Q: The target is a septum formation family protein from Humibacillus xanthopallidus, with this sequence: MLYITVVDCSATHDAEVTLRALLTGTRKWPGDDAVDAAAEARCNAAFASYVGVPFEQSRLETDFYTTDRTGWSAGDRRLICLVYDPDNTSLTRSLRGSHL

The starting antibody Fv, numbered sequentially along each chain, is: VH: QVQLVESGGGLVKPGGSLRLSCVSSGFFSERATLSWVRQAPGGGLEWVANIYVKNDKTYYVDSVKGRFTSSRDNTKNSLFLQLNSLRAEDTGIYYCTRIKSKHINWGQGTLVTVSS VL: DVVLTQSPLSLPVILGQPASISCRSSQSLLDSNGDTYLNWFQQRPGQSPRRLIYKLSNRVSGVPERFSGSGSGTDFTLEISRVEAEDVGIYYCMQSLQGLYTFGQGTKVEIK

Co-folded model of the target and the binder:
């Protein structure tokens, strides 16, 4: 994620944060696949709320940042979900509620 | 939008080598699969190689194992395919592709001709 | 490698009528999360392939509603409810479960 723009038509951006959250789990590293699956589930739900349509029915894309094994062991559980338009990297309006 | 541009195709004799390059206009997500797909003249589509960006695991169709090597340079948004010990049956258009979730991007293709 | 077998390989169609293409996989395309990684591609003459359907039945944005995908286990179907002239081309099923992806042989659709 680069930054959040709340429909300021003068501000150019290429992605928007749809969710900042914490993943759950014990101190044991769950593995890359398990973390990605959990992140994907959270981010797809956040996408639907943010954009206004389910991910599978949208032309927009999602991506995310998660902690790694080292961060997990140190207590880092952060998840940042993003939405972006693969056809337009110079957005001047928010994707929130866009139903794209 | 993500655009993919292949280069490096050409005419080569059997046993020769070529190196194909694919440059992307955007970064490769860790959730993406980068691939090479070929199509022989008048023929169908064949996946040649996959690279999973997350862990760089790379897979090849059996007919090219030991002869072709695919790699990437994330700092240059580039995908490569080294073609060694080329055979006539390797002739075709080679596309690079990027698959992430529901989106796929194709290049325009680069022609490889293996002929005496 | 996962082998995908399409039938028929040649499909003459009549404008306005339904058309159907079958695809059979040598192994299940279902993953542990319940998703089925079967895709359908269309290649019009002189063009790069485009994906019509992903994860069994999800239409890619912009793909007409007359295209639908279905199936279970190892048997899959692409249906065109009413064929239009622009639907001519070669259709491929494709699996993206893991490892190296694979295509079916292709089905050439042409107007009768």
């Amino acid at each position: 994620m680069l930054y959040i723009t709340v429909v300021d038509c003068s501000a150019t951006h290429d992605a928007e944060v749809t969710l900042r959250a914490l993943l759950t789990g014990t101190r044991k590293w769950p593995g890359d696949d398990a973390v990605d699956a959990a992140a994907e589930a959270r981010c797809n739900a956040a996408f639907a709320s943010y954009v206004g349509v389910p991910f599978e029915q949208s032309r927009l894309e999602t991506d995310f940042y998660t902690t790694d094994r080292t961060g997990w062991s140190a207590g880092d559980r952060r998840l940042i979900c993003l939405v972006y338009d693969p056809d337009n990297t110079s957005l001047t309006r928010s994707l929130r509620g866009s139903h794209l | 939008q993500v655009q993919l541009v292949e280069s490096g195709g050409g005419l080569v004799k059997p046993g020769g080598s070529l190196r194909l390059s694919c440059v992307s206009s955007g970064f490769f997500s860790e959730r993406a699969t980068l691939s090479w797909v070929r199509q022989a003249p008048g023929g169908g589509l064949e996946w040649v190689a996959n690279i999973y960006v997350k862990n760089d695991k790379t897979y090849y169709v059996d007919s090219v194992k030991g002869r072709f090597t695919s790699s990437r340079d994330n700092t240059k948004n580039s995908l490569f395919l080294q073609l060694n010990s080329l055979r006539a049956e390797d002739t075709g258009i080679y596309y690079c592709t990027r698959i992430k979730s529901k989106h796929i991007n194709w290049g325009q293709g680069t022609l490889v001709t293996v002929s005496s | 490698d996962v082998v995908l077998t399409q039938s028929p390989l040649s499909l003459p169609v009549i404008l306005g009528q339904p058309a159907s293409i079958s695809c059979r996989s040598s192994q299940s395309l279902l993953d542990s999360n319940g998703d089925t990684y079967l895709n359908w591609f269309q290649q019009r003459p002189g063009q790069s392939p485009r994906r019509l359907i992903y994860k069994l039945s999800n239409r890619v944005s912009g793909v007409p509603e007359r295209f639908s995908g279905s199936g279970s286990g190892t048997d899959f179907t692409l249906e065109i409810s009413r064929v239009e002239a622009e639907d001519v081309g070669i259709y491929y099923c494709m699996q993206s479960l893991q490892g190296l992806y694979t295509f079916g042989q292709g089905t050439k659709v042409e107007i009768k």

A: All structures and outcomes here are computed predictions, untested by experiment.

Q: How does heavy R31Y/K54N/R98N look for binding?

A: Poor; predicted binding deteriorates sharply. In the starting design, heavy Arg31 hydrogen-bonds to the backbone of target Phe64, heavy Lys54 forms a salt bridge with target Asp36, and heavy Arg98 grazes target Tyr84. The variant cannot be placed reliably. Removing so much positive charge opposite an acidic surface may be the cause.

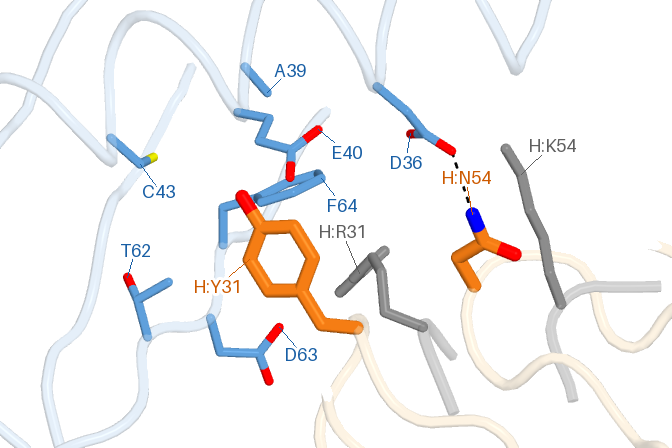
Heavy R31Y/K54N near target Asp36 and Phe64, with old side chains gray, new ones orange and target residues blue. Each close-up shows one of several predicted models, with close polar atoms joined by dashes; the description keeps to bonds found in a majority of the models.

Q: Is heavy H103Y better, worse or a tie?

A: A predicted tie. Histidine hydrogen-bonds to target Glu61, whereas tyrosine bonds to the backbone of target Arg59. Both rings rest against target Glu61 and Pro86, so the exchange seems even. The starting design remains the reference.

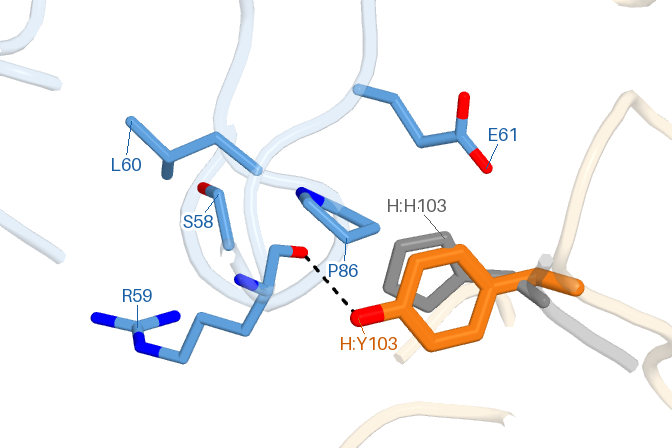
Heavy H103Y beside target Arg59, Glu61 and Pro86.

Q: Could heavy S29T cost the binder some of its grip?

A: No, the modelled grip stays about as before. Threonine preserves serine's hydrogen bond to target Asp63 and adds contact with target Tyr84. Nearby, heavy Arg31 trades its bond to target Phe64 for a salt bridge with target Asp36. The substitution is not kept.

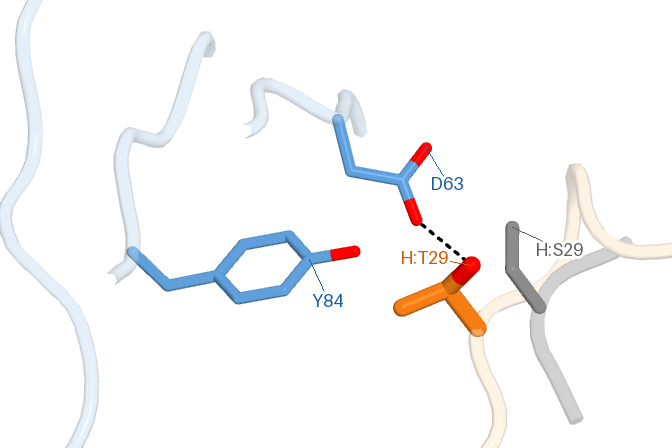
Heavy S29T with target Asp63 and Tyr84.

Q: Should I expect heavy K100H with light D35N/Y101F to boost binding?

A: Yes, a boost is predicted, and this becomes the reference. Heavy Lys100, in CDR-H3, has a salt bridge with target Glu61 and a hydrogen bond to the backbone of target Thr62. Histidine instead nestles against target Glu61, Asp63 and Tyr84, hydrogen-bonding to the tyrosine. A compact polar ring may suit this spot, though the light substitutions, which make no steady contact, could contribute.

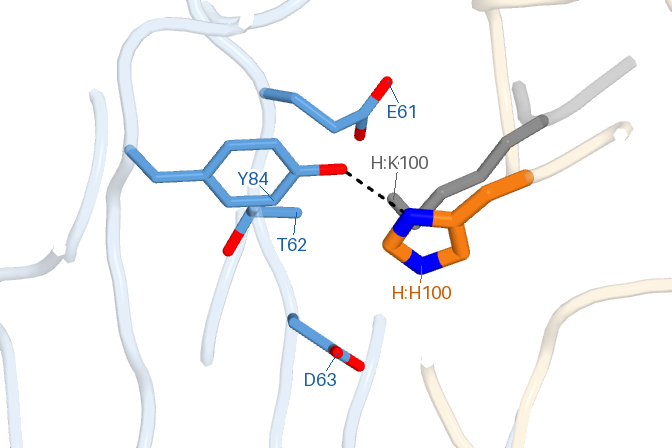
Heavy K100H among target Glu61, Thr62, Asp63 and Tyr84.

Q: Would heavy R31L/H100K with light R59K strengthen the grip?

A: No, it weakens the predicted grip, and no dependable pose emerges. In the reference, heavy Arg31 pairs with target Asp36 and Asp63, which leucine cannot do. Heavy His100's ring also disappears, while light Arg59 only brushes target Glu56. The heavy substitutions are the likelier causes.

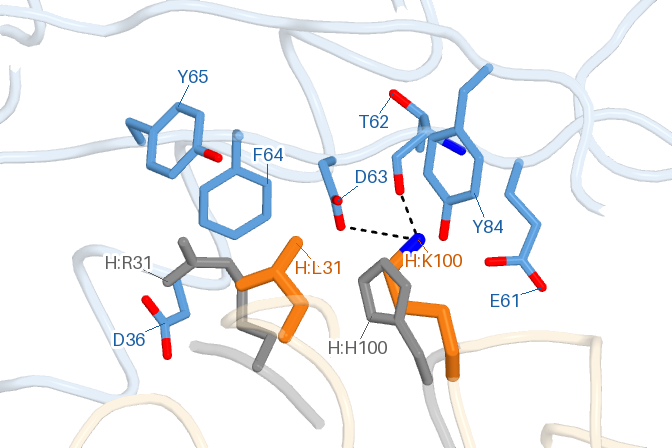
Heavy R31L/H100K near target Asp36, Asp63 and Tyr84.

Q: Does heavy R31S/K102S with light Y54N favour or disfavour binding?

A: It strongly disfavours predicted binding, leaving the pose uncertain. Heavy Lys102 hydrogen-bonds to the backbone of target Phe55, Ser58 and Leu60, an arrangement serine is probably too short to reproduce. Heavy Arg31's salt bridges and light Tyr54's bond to target Glu56 are also at stake, so no single loss can be blamed.

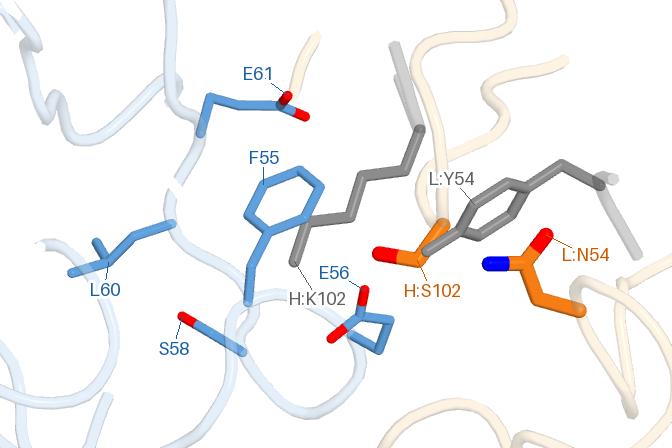
Heavy K102S and light Y54N beside target Phe55, Glu56, Ser58 and Leu60.

Q: How does heavy T33I/I99D/H103N look?

A: Promising: predicted binding improves, making this the reference. Heavy Asn103 gives up histidine's hydrogen bond to target Arg59, but stays against target Pro86 and bonds to target Glu61 through its own backbone. Heavy positions 33 and 99 make no steady contact before or after. Heavy Gln3 and Ser25 newly reach target Asp87 and Thr89, suggesting a subtle repositioning.

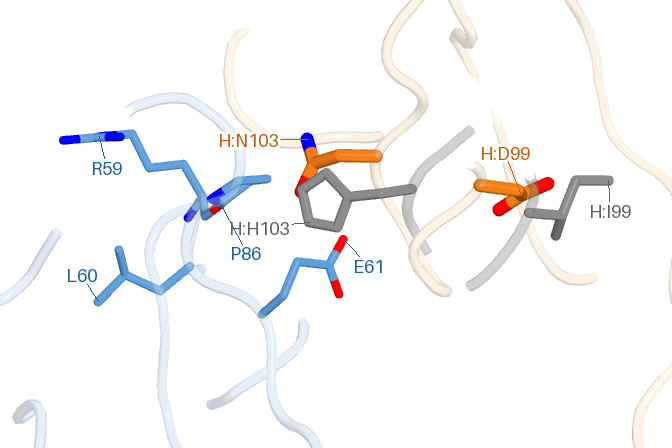
Heavy I99D/H103N with target Arg59, Glu61 and Pro86.

Q: Better, worse or tie for heavy F28E?

A: Better, the model predicts, and it is carried forward. Neither residue holds a target contact, so the effect is presumably indirect, perhaps through the shape of CDR-H1. Heavy Phe27 now meets target Asp63, and heavy Arg31 regains a salt bridge to it, while the new contacts of heavy Gln3 and Ser25 lapse.

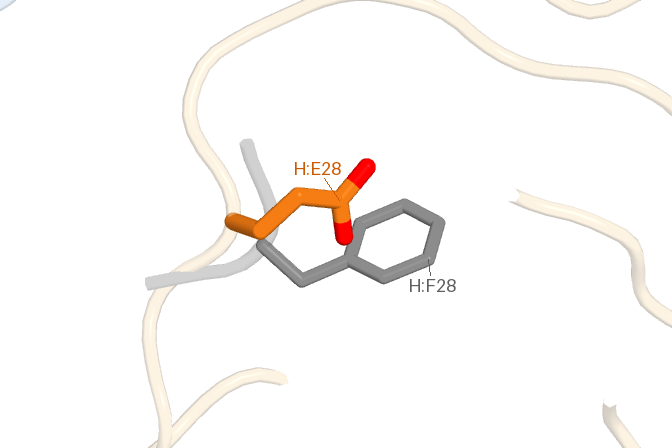
Heavy F28E, with no target residue close enough to draw.

Q: Could heavy T58I/I104S with light V60I loosen the grip?

A: No, the computed grip holds about level. None of these positions steadily touches the target in either form, and the reference stands.

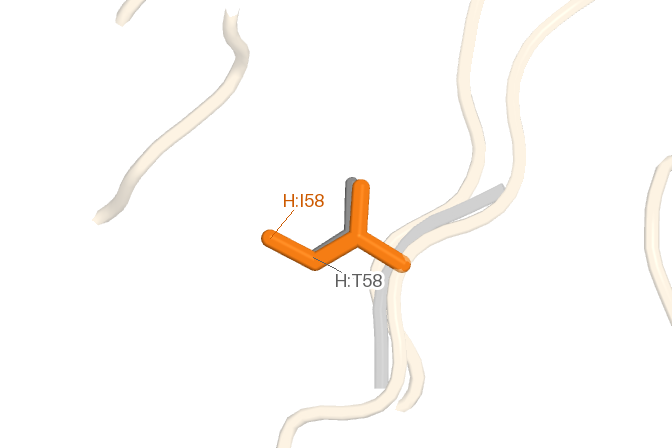
Heavy T58I, with no target residue near enough to show.

Q: Should I expect a boost from heavy D56G?

A: No, expect essentially no change. Neither aspartate nor glycine engages the target from this CDR-H2 position, which may be why removing the charge achieves little. It is left out.

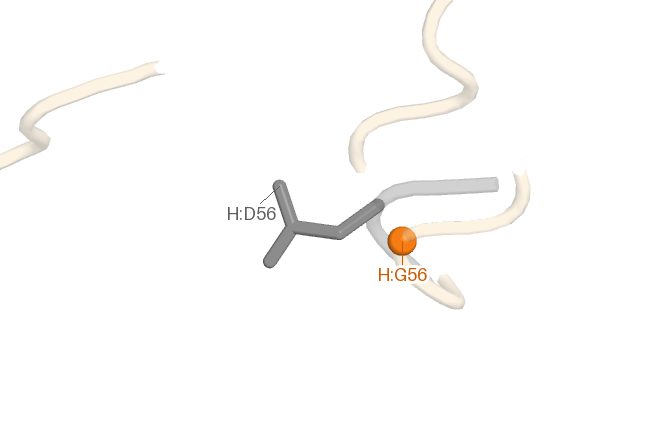
Heavy D56G, too far from the target for any of its residues to appear.

Q: Would heavy R31L/N103D with light Y54F strengthen binding?

A: No, it greatly weakens the predicted grip, with no trustworthy pose. Leucine again removes heavy Arg31's polar bonds, and heavy Asp103 puts negative charge where asparagine adjoins target Glu61. Both plausibly hurt. Light Tyr54 only skims target Phe55 and Glu56 in the reference.

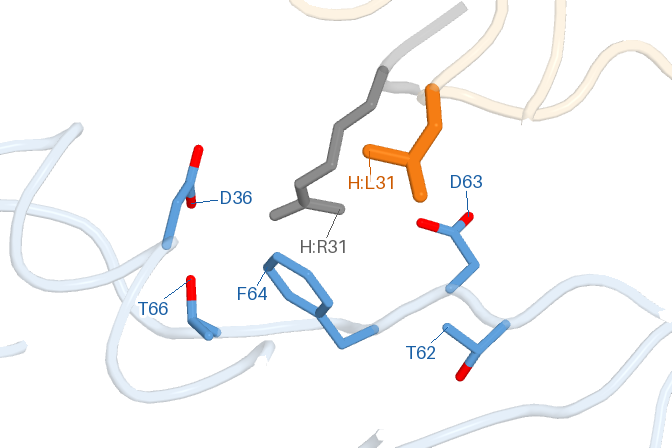
Heavy R31L, laid onto the earlier design's pose, near target Asp36, Asp63 and Phe64.

Q: Comment on heavy H100N/S101M with light S61T.

A: It disfavours binding in the prediction. Heavy Asn100 retains the bond to target Tyr84 but loses histidine's contact with target Asp63. Heavy Met101 cannot replace serine's hydrogen bond to target Glu61. Light Thr61 adds a bond to the backbone of target Ser58, apparently too little to compensate.

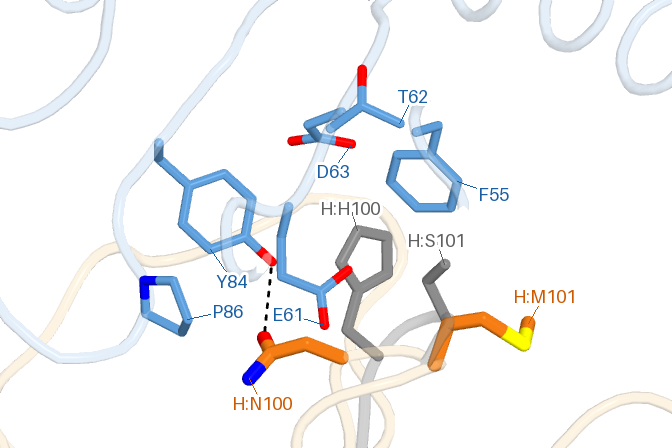
Heavy H100N/S101M with target Glu61, Asp63 and Tyr84.

Q: How does heavy G26E/R31Q with light N58D look for binding?

A: Very poor; modelled binding falls steeply. Heavy Gln31 keeps arginine's contacts with target Phe64 but loses those with target Asp36 and Asp63. Heavy Glu26 and light Asp58 remain marginal to the interface, the latter near target Glu56. Shifting the binder toward negative charge may be costly here.

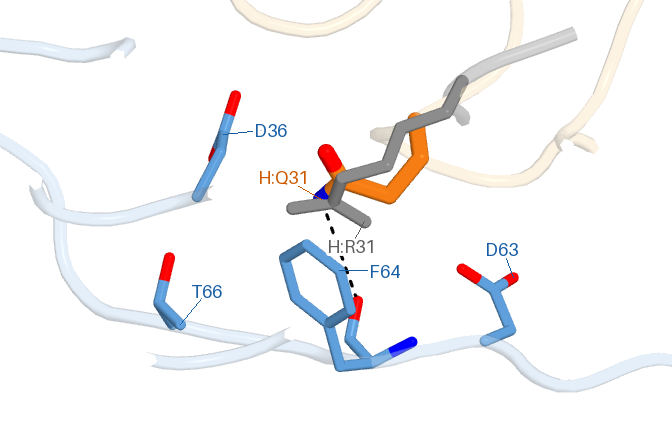
Heavy R31Q with target Asp36, Asp63 and Phe64.

Q: Tag heavy H100Q/S101L/N103E as better, worse or tie.

A: Far worse, by prediction. Heavy Gln100 holds target Tyr84 but not Asp63. Heavy Leu101 trades the bond to target Glu61 for contact with target Phe55. Heavy Glu103 leaves target Pro86 and sits near target Asp87, where like charges probably repel. Heavy Arg31 also loses bonds to target Asp63 and Phe64.

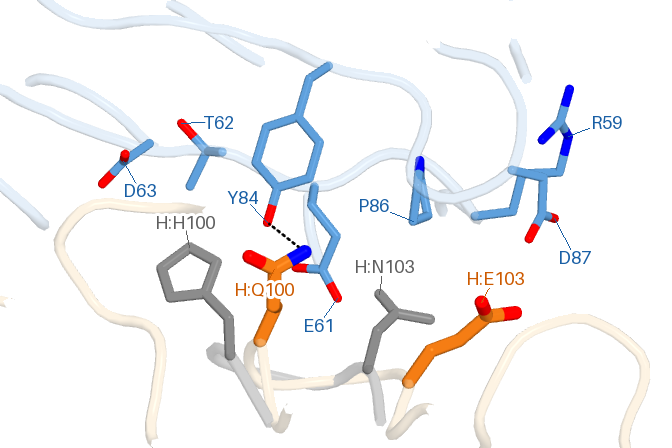
Heavy H100Q/N103E near target Asp63, Tyr84, Pro86 and Asp87.

Q: Could heavy G26T/S101R/N105L cost some grip?

A: No, the predicted grip tightens, giving a new reference. Heavy Thr26 hydrogen-bonds to the backbone of target Pro86, which glycine does not. Heavy Arg101 exchanges serine's bond to target Glu61 for a salt bridge with target Glu40 and hydrogen bonds to target Asn44 and Thr62. Heavy position 105 stays peripheral, while heavy Arg98 gains a bond to target Tyr84. The credit cannot be divided among the substitutions.

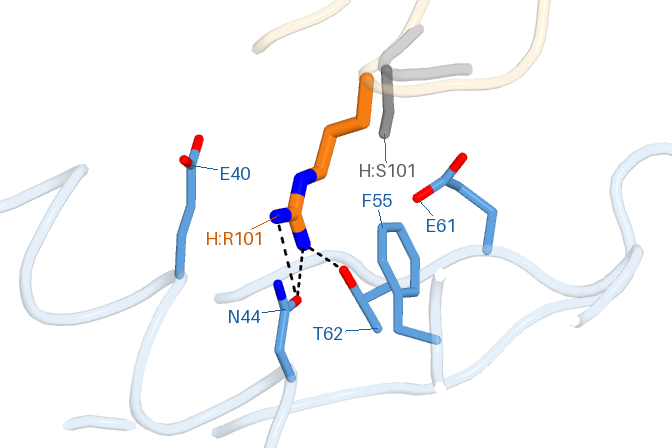
Heavy S101R with target Glu40, Asn44, Glu61 and Thr62.

Q: Should I expect heavy R31H/R101S/N103T to boost binding?

A: Yes, a boost is likely, and this becomes the reference. Heavy His31 loses the salt bridge to target Asp36 but hydrogen-bonds to target Asp63 and still lies against Phe64. Heavy Ser101 gives up arginine's network and recovers its bond to target Glu61. Heavy Thr103 keeps contact with target Pro86 but drops the backbone bond to Glu61. The contacts do not fully explain the gain, but neither arginine appears indispensable.

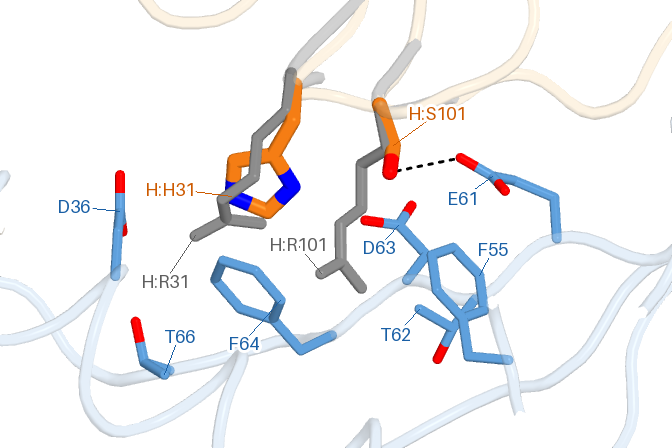
Heavy R31H/R101S with target Asp36, Glu61, Asp63 and Phe64.

Q: Which design is best overall?

A: The one from that last step, with a confidently modelled interface and far better predicted binding than the start. It carries heavy G26T/F28E/R31H/T33I/I99D/K100H/H103T/N105L and light D35N/Y101F: VH: QVQLVESGGGLVKPGGSLRLSCVSSTFESEHAILSWVRQAPGGGLEWVANIYVKNDKTYYVDSVKGRFTSSRDNTKNSLFLQLNSLRAEDTGIYYCTRDHSKTILWGQGTLVTVSS VL: DVVLTQSPLSLPVILGQPASISCRSSQSLLDSNGNTYLNWFQQRPGQSPRRLIYKLSNRVSGVPERFSGSGSGTDFTLEISRVEAEDVGIYYCMQSLQGLFTFGQGTKVEIK

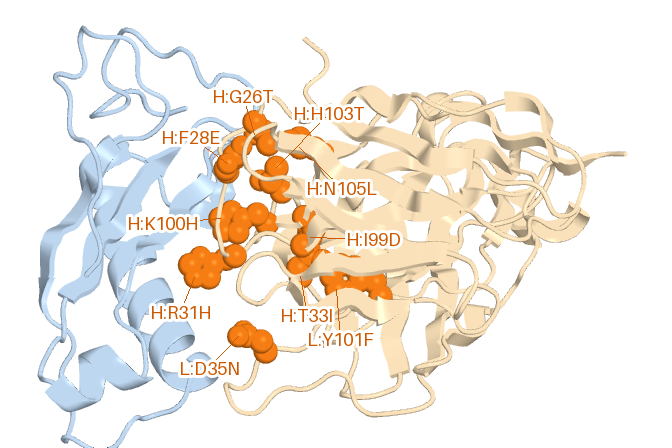
The final complex, with the target pale blue, the binder pale orange and side chains that differ from the start as orange spheres.

Q: What does this target want from a binder?

A: The predictions favour heavy-chain hydrogen-bond donors along the target's acidic strand, Glu61 to Phe64, with close contact around its Tyr84 and Pro86.

In CDR-H1, that means threonine at 26, phenylalanine at 27, and serine or threonine at 29. Position 31 does best with histidine or arginine, which can engage both target Asp63 and Phe64. In CDR-H2, Lys54 pairs with target Asp36.

In CDR-H3, the predictions favour Arg98 and His100 against target Tyr84, serine or arginine at 101, and Lys102 reaching the target backbone. Position 103 accepts varied uncharged residues beside target Pro86.

The things to avoid are tyrosine, leucine, serine or glutamine at heavy 31, hydrophobic residues at heavy 101, and acids at heavy 103, although each appears only alongside other substitutions. Negative charge is not unwelcome everywhere: heavy Glu28, clear of the target, improves predicted binding on its own.